The surface this binder covers on the cell division protein BolA, from Gammaproteobacteria, consists of an exposed β-strand edge and the helical face beside it. The binder is a 94-residue minibinder that pairs its second strand with that edge and lays its sheet against the helices. All structures and binding effects described here are computed predictions, not measurements.

Target sequence: MQANELQQVLESKLTDCQVIVNGDDGRHFEVIAIGEVFATLSPVKKQQHVYSGLNELISSGAVHAVQIRTYTPEQWKDAEKLRVG

Starting binder: NNENRIYELLVIARAGGEQVGVAFRVRPRELRAELREVARTMFRELAERGDLSGATLTIIVITPDVSEEEKRRLRREARRILRELFRELAREAQ

Predicted starting complex, target first:
Amino acid sequence: MQANELQQVLESKLTDCQVIVNGDDGRHFEVIAIGEVFATLSPVKKQQHVYSGLNELISSGAVHAVQIRTYTPEQWKDAEKLRVG
Amino acid sequence: NNENRIYELLVIARAGGEQVGVAFRVRPRELRAELREVARTMFRELAERGDLSGATLTIIVITPDVSEEEKRRLRREARRILRELFRELAREAQ
Repeated sequence: MQANELQQVLESKLTDCQVIVNGDDGRHFEVIAIGEVFATLSPVKKQQHVYSGLNELISSGAVHAVQIRTYTPEQWKDAEKLRVG
Repeated sequence: NNENRIYELLVIARAGGEQVGVAFRVRPRELRAELREVARTMFRELAERGDLSGATLTIIVITPDVSEEEKRRLRREARRILRELFRELAREAQ
């Protein structure tokens, strides 16, 4: 599965988030989810929210492993600056 | 014998005000090898902001139809392996 395909699937399932997906081996992916929803969720619930969009893909084997990071839009403004300079 | 069964796990590490989660598939006999890659990912993402000796680990067995006893056993084993791997990675970084 390609990173852009996974991004489109996640965007359709996580309609409350902007989603960025990186990965170049078709098996291991990094998912960055950005949304106001994360402002009110506990650390574990942030991860579970994103996982809810991945569940079928991981269980079917289309995706082997996913690293998940979450941000509010405010947090992303700061983090984005550090990642790209 | 559940050695060929595939489990889905979500592992979450929190340290220094940061967190990263990794969701993955694994067979029990491959658990250590898979957790080595998980630990490397977490060490890379979190150690730049602090160390992992005091990191909080949450391990969730997502697979349906797994008994609570088996879930507890799997979580306990995964936690033990991850703690060992974090210590190994910390030693290698010195």

Each mutant is made from, and compared with, the incumbent, meaning the best design so far. All edits are in the binder.

The mutant p.Glu18Trp is expected to reduce affinity. Glu18, on the binder's second strand, forms a salt bridge with target Arg69, whereas tryptophan finds no lasting partner. Losing the charge pair is the likely cost, although binder Glu8 and Thr58 also lose contacts. The starting design remains the incumbent.

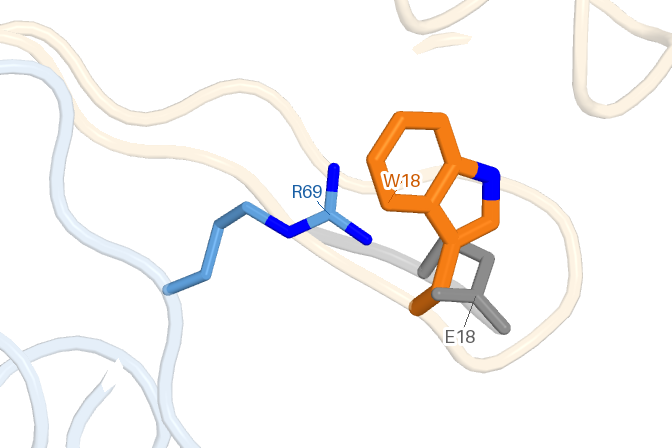
The p.Glu18Trp site with target Arg69, showing the old side chain in gray, the new one in orange and the target residue in blue. Only one of the repeated predictions is pictured each time, with dashes for its possible hydrogen bonds; the text follows the consensus of the predictions, so the two can differ.

With p.Gly21Asn, predicted affinity decreases sharply. Binder Gly21, in the second strand, makes a backbone hydrogen bond with target Ile68. Asparagine keeps it and adds packing and hydrogen bonds with target Gln47 and Ile68, but binder Glu8 and Arg14 lose contacts. A side chain here may crowd the strand pairing and shift the sheet, so glycine stays.

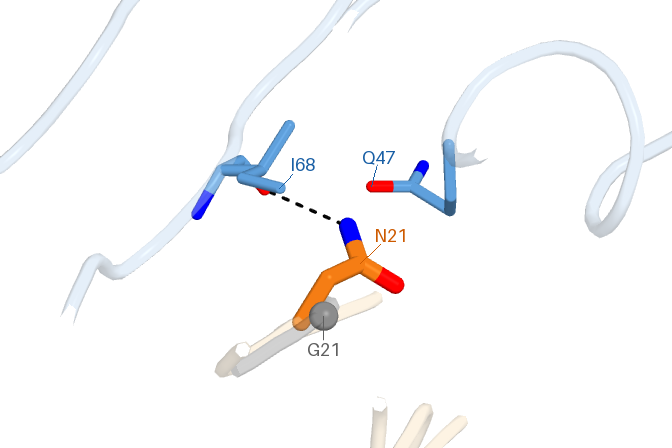
The p.Gly21Asn edit beside target Gln47 and Ile68.

The p.Ile12Thr mutant is expected to be a much weaker binder and is dropped. From the binder's first strand, Ile12 rests against target Val44 and Gln47; the smaller, polar threonine only grazes Gln47. New packing by binder Leu10 and Ile60 apparently cannot replace that hydrophobic cover.

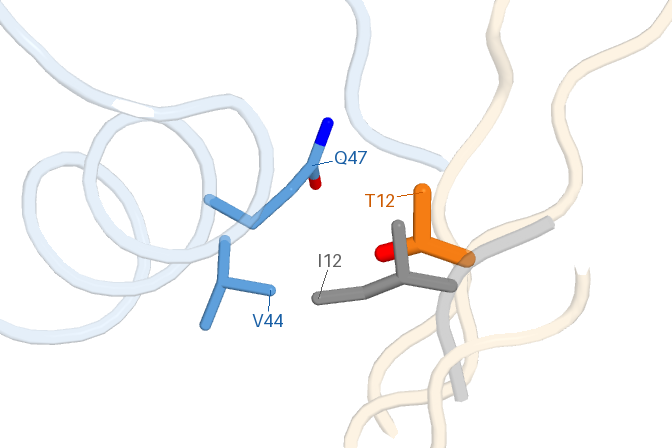
The p.Ile12Thr edit with target Val44 and Gln47.

The edit p.Ser53Arg is predicted to be harmless, with no clear benefit. Neither serine nor arginine in this binder loop keeps in contact with the target, which probably explains the indifference. The incumbent stands.

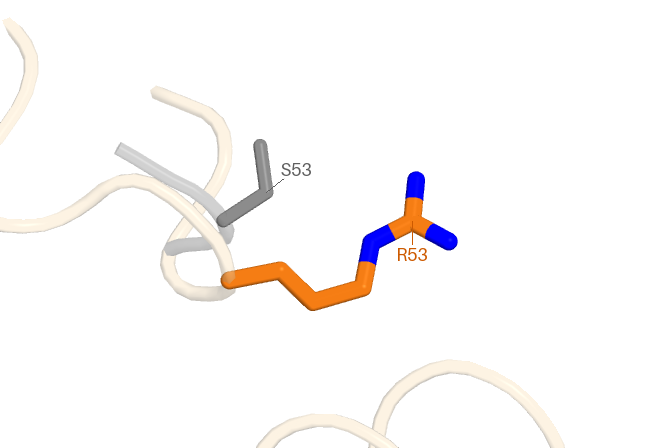
The p.Ser53Arg site, with no target residue near enough to draw.

Together, p.Arg14Gln + p.Arg25Ala are expected to enhance affinity, and this mutant becomes the incumbent. On the binder's first strand, Gln14 lies against target Pro43 as arginine does. On the second, Ala25 keeps the backbone hydrogen bond to target His64 but gives up arginine's contacts with target Ile58 and Gly61. Binder Gln19 gains a hydrogen bond to target Gln47. The contacts do not clearly explain the improvement, and neither edit can be credited alone.

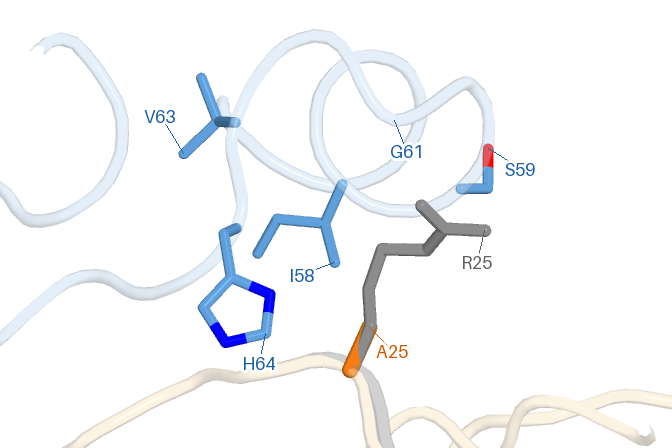
The p.Arg25Ala edit near target Ile58, Gly61 and His64.

The mutant p.Ala23Tyr + p.Ile60Thr is far less likely to bind, by the model. In the binder's second strand, Tyr23 retains alanine's packing with target Tyr51 and backbone bond to Val66, and also reaches target Ile58. In the third strand, Thr60 loses isoleucine's contact with target Gln48. Crowding by the ring, lost packing, or both could be responsible. Neither edit is kept.

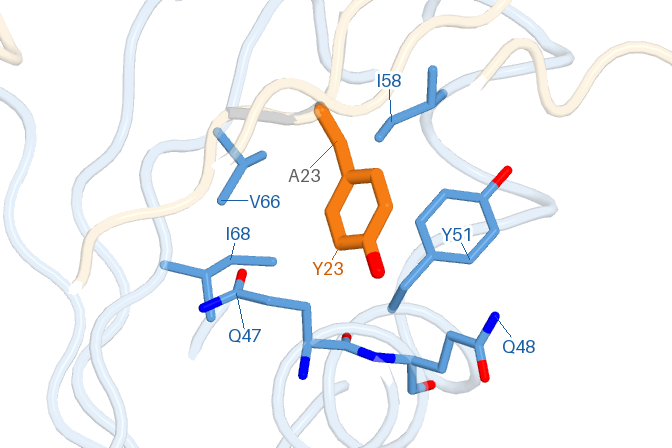
The p.Ala23Tyr edit among target residues including Tyr51, Ile58 and Val66.

Predicted affinity is about unchanged by p.Ile62Leu. Either isomer in this binder loop leans on target Tyr51, suggesting that the ring accepts both branching patterns. The incumbent keeps isoleucine.

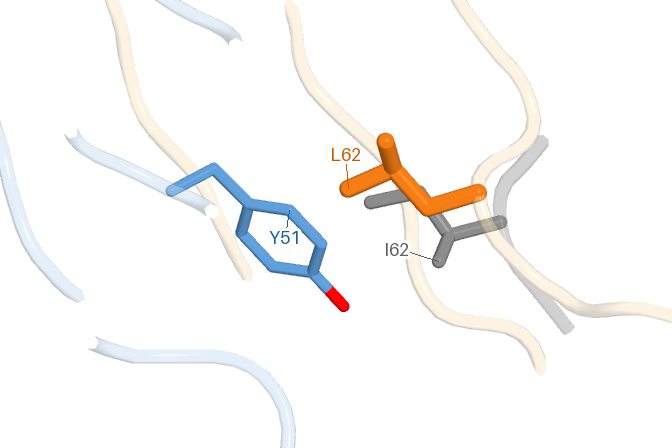
The p.Ile62Leu edit next to target Tyr51.

The edit p.Ile12Leu is predicted to be harmful and is not kept. Leucine still touches target Val44 and Gln47 and adds Pro43. However, the losses elsewhere include binder Gln19's hydrogen bond to target Gln47 and binder Ile60's packing with target Gln48. Taken with the threonine result, this suggests that the position needs both isoleucine's nonpolar bulk and its β-branched shape.

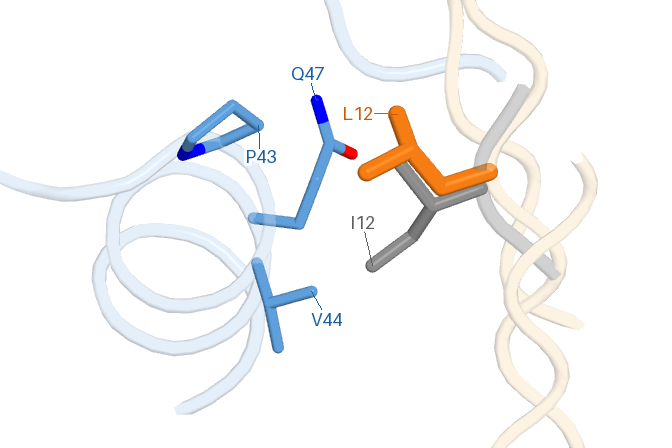
The p.Ile12Leu edit with target Pro43, Val44 and Gln47.

With p.Gln19Val, the design is expected to be a weaker binder. Gln19, on the binder's second strand, touches target Pro43 and hydrogen-bonds to Gln47. Valine preserves only the packing, and the salt bridge from binder Glu18 to target Arg69 also disappears. These polar losses plausibly outweigh valine's preference for strands, and glutamine stays.

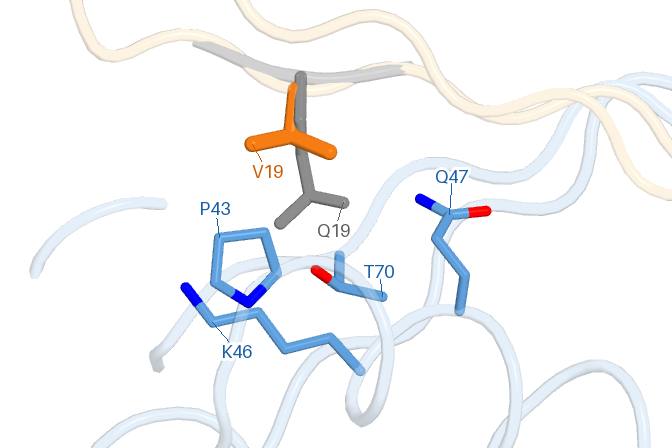
The p.Gln19Val edit near target Pro43, Lys46, Gln47 and Thr70.

For p.Ile60Leu, predicted affinity increases, and the edit joins the incumbent. Both side chains reach from the binder's third strand to target Gln48. Leucine may fit that surface more comfortably, but the contacts themselves show no difference.

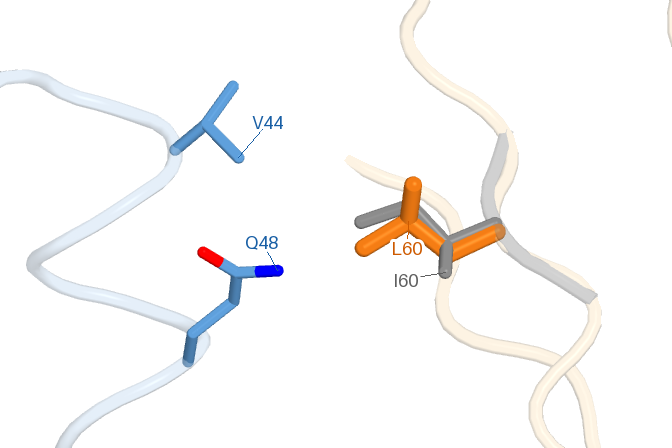
The p.Ile60Leu edit beside target Val44 and Gln48.

The mutant p.Glu8Ile + p.Phe24Val is about as likely to bind as the incumbent, by the model. On the binder's first strand, Ile8 trades glutamate's hydrogen bonds for purely nonpolar contact with target Tyr51, Ile58 and Ser59. On the second, Val24 touches target Ala65 as phenylalanine does. Both edits may be tolerated, or their effects may cancel; neither is carried forward.

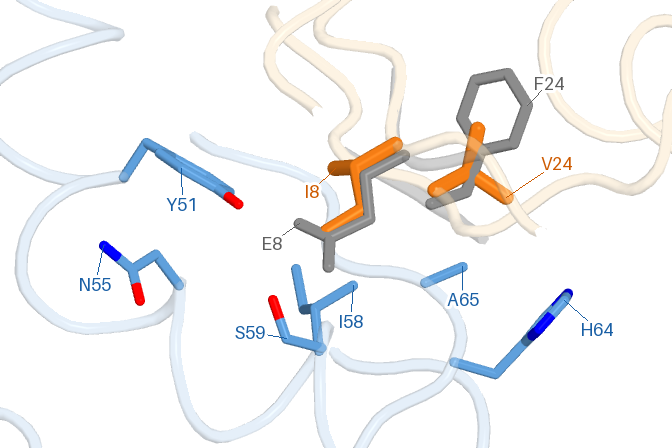
The p.Glu8Ile + p.Phe24Val edits with target residues including Tyr51, Ile58, Ser59 and Ala65.

The edit p.Ile62Met is predicted to be helpful and enters the incumbent. This binder loop position still contacts only target Tyr51. Since leucine makes no clear difference here, methionine's longer reach or its polarizable sulfur may suit the aromatic ring better than a branched hydrocarbon does.

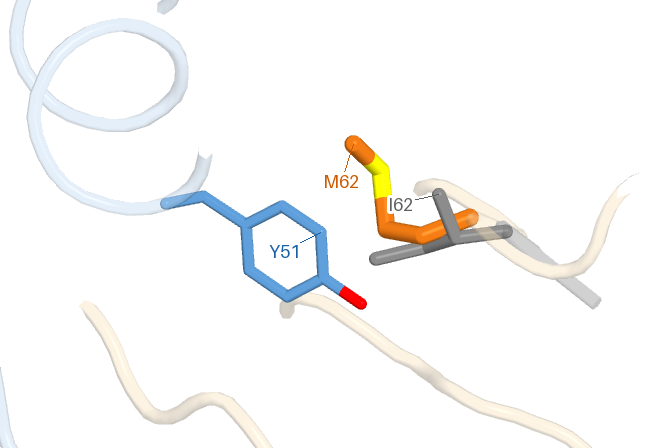
The p.Ile62Met edit next to target Tyr51.

The p.Gly21Glu edit is expected to reduce affinity greatly and is discarded. Like asparagine, glutamate keeps the backbone bond to target Ile68 and adds contacts with Gln47 and Ile68. Meanwhile, binder Gln14 and Gln19 come away from target Pro43, and binder Glu18 loses its salt bridge. Two different side chains thus gain local contacts while disturbing others, which points to a shortage of room.

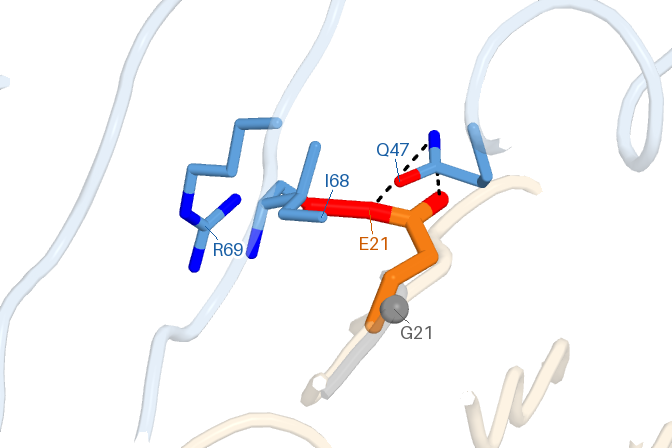
The p.Gly21Glu edit with target Gln47, Ile68 and Arg69.

The edit p.Glu8Asp is predicted to be neutral. The shorter acid loses the hydrogen bond to target Tyr51 but makes one to Ser59 and stays against Ile58, while binder Leu10 picks up contact with target Tyr51. The exchange seems roughly even, and the incumbent keeps glutamate.

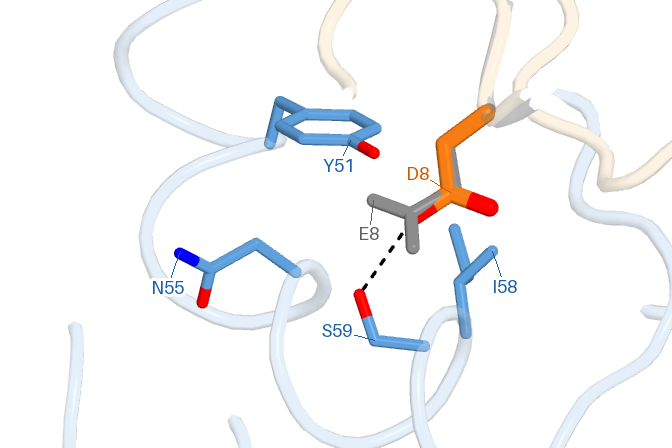
The p.Glu8Asp edit near target Tyr51, Asn55, Ile58 and Ser59.

With p.Leu10Met + p.Gln19Phe, predicted affinity decreases steeply. On the binder's first strand, Met10 keeps contact with target Gln47 but exchanges Gln48 for Tyr51. Binder Phe19 spreads over target Pro43, Lys46 and Gln47 without glutamine's hydrogen bond. Polar links also vanish from binder Glu18 and Glu45 to target Arg69, and from binder Arg44 to target Gln67. Those losses may explain the result, but blame cannot be divided between the edits, and both are dropped.

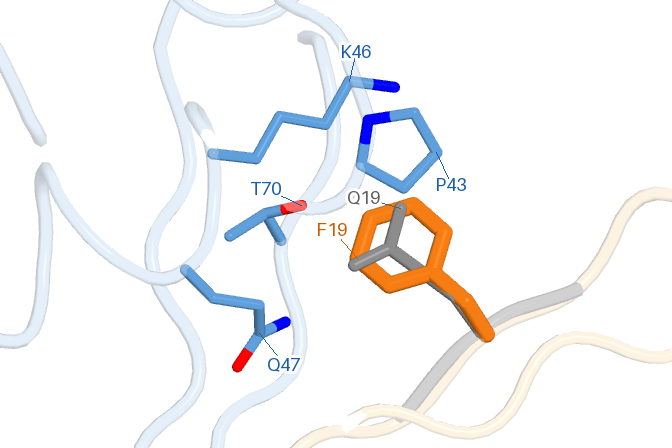
The p.Gln19Phe edit near target Pro43, Lys46, Gln47 and Thr70.

The mutant p.Glu37Arg is expected to bind about as well as the incumbent. Glu37, in the binder's first helix, has no stable target partner, whereas arginine lies against target His28 and hydrogen-bonds to it. Ordering a long, flexible side chain may offset this peripheral gain. The edit is not adopted.

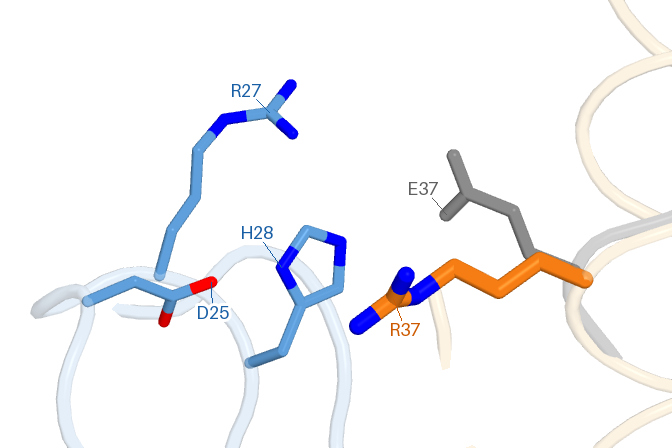
The p.Glu37Arg edit with target Asp25, Arg27 and His28.

The best design overall carries p.Arg14Gln + p.Arg25Ala + p.Ile60Leu + p.Ile62Met and is expected to be a far stronger binder than the start.

Final binder: NNENRIYELLVIAQAGGEQVGVAFAVRPRELRAELREVARTMFRELAERGDLSGATLTILVMTPDVSEEEKRRLRREARRILRELFRELAREAQ

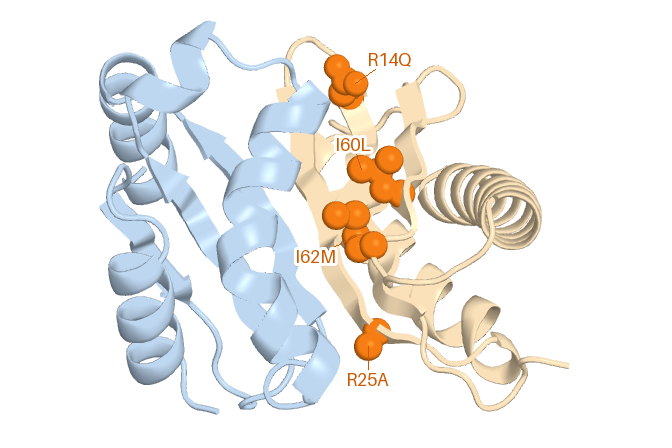
The whole final complex, with the target in pale blue, the binder in pale orange and the side chains that differ from the start as orange spheres.

Against this target, the predictions favor a paired strand whose backbone, at binder positions 21, 23 and 25, bonds to target Ile68, Val66 and His64. Glycine is strongly preferred at 21. The best design has alanine at 23 and 25 and glutamine at 14, though those positions are tested only in paired edits. Over the helical face, the predictions favor nonpolar side chains of particular shapes: binder Ile12 on target Val44 and Gln47, binder Leu60 on target Gln48, and binder Met62 on target Tyr51.

The predictions also favor keeping the polar links from binder Glu18 to target Arg69 and from binder Gln19 to target Gln47, while binder positions 8, 37 and 53 appear more permissive. They argue against adding a side chain at 21, shrinking or rebranching 12, or making 18 or 19 hydrophobic. An added contact is no guarantee of higher predicted affinity here, especially when it costs contacts elsewhere.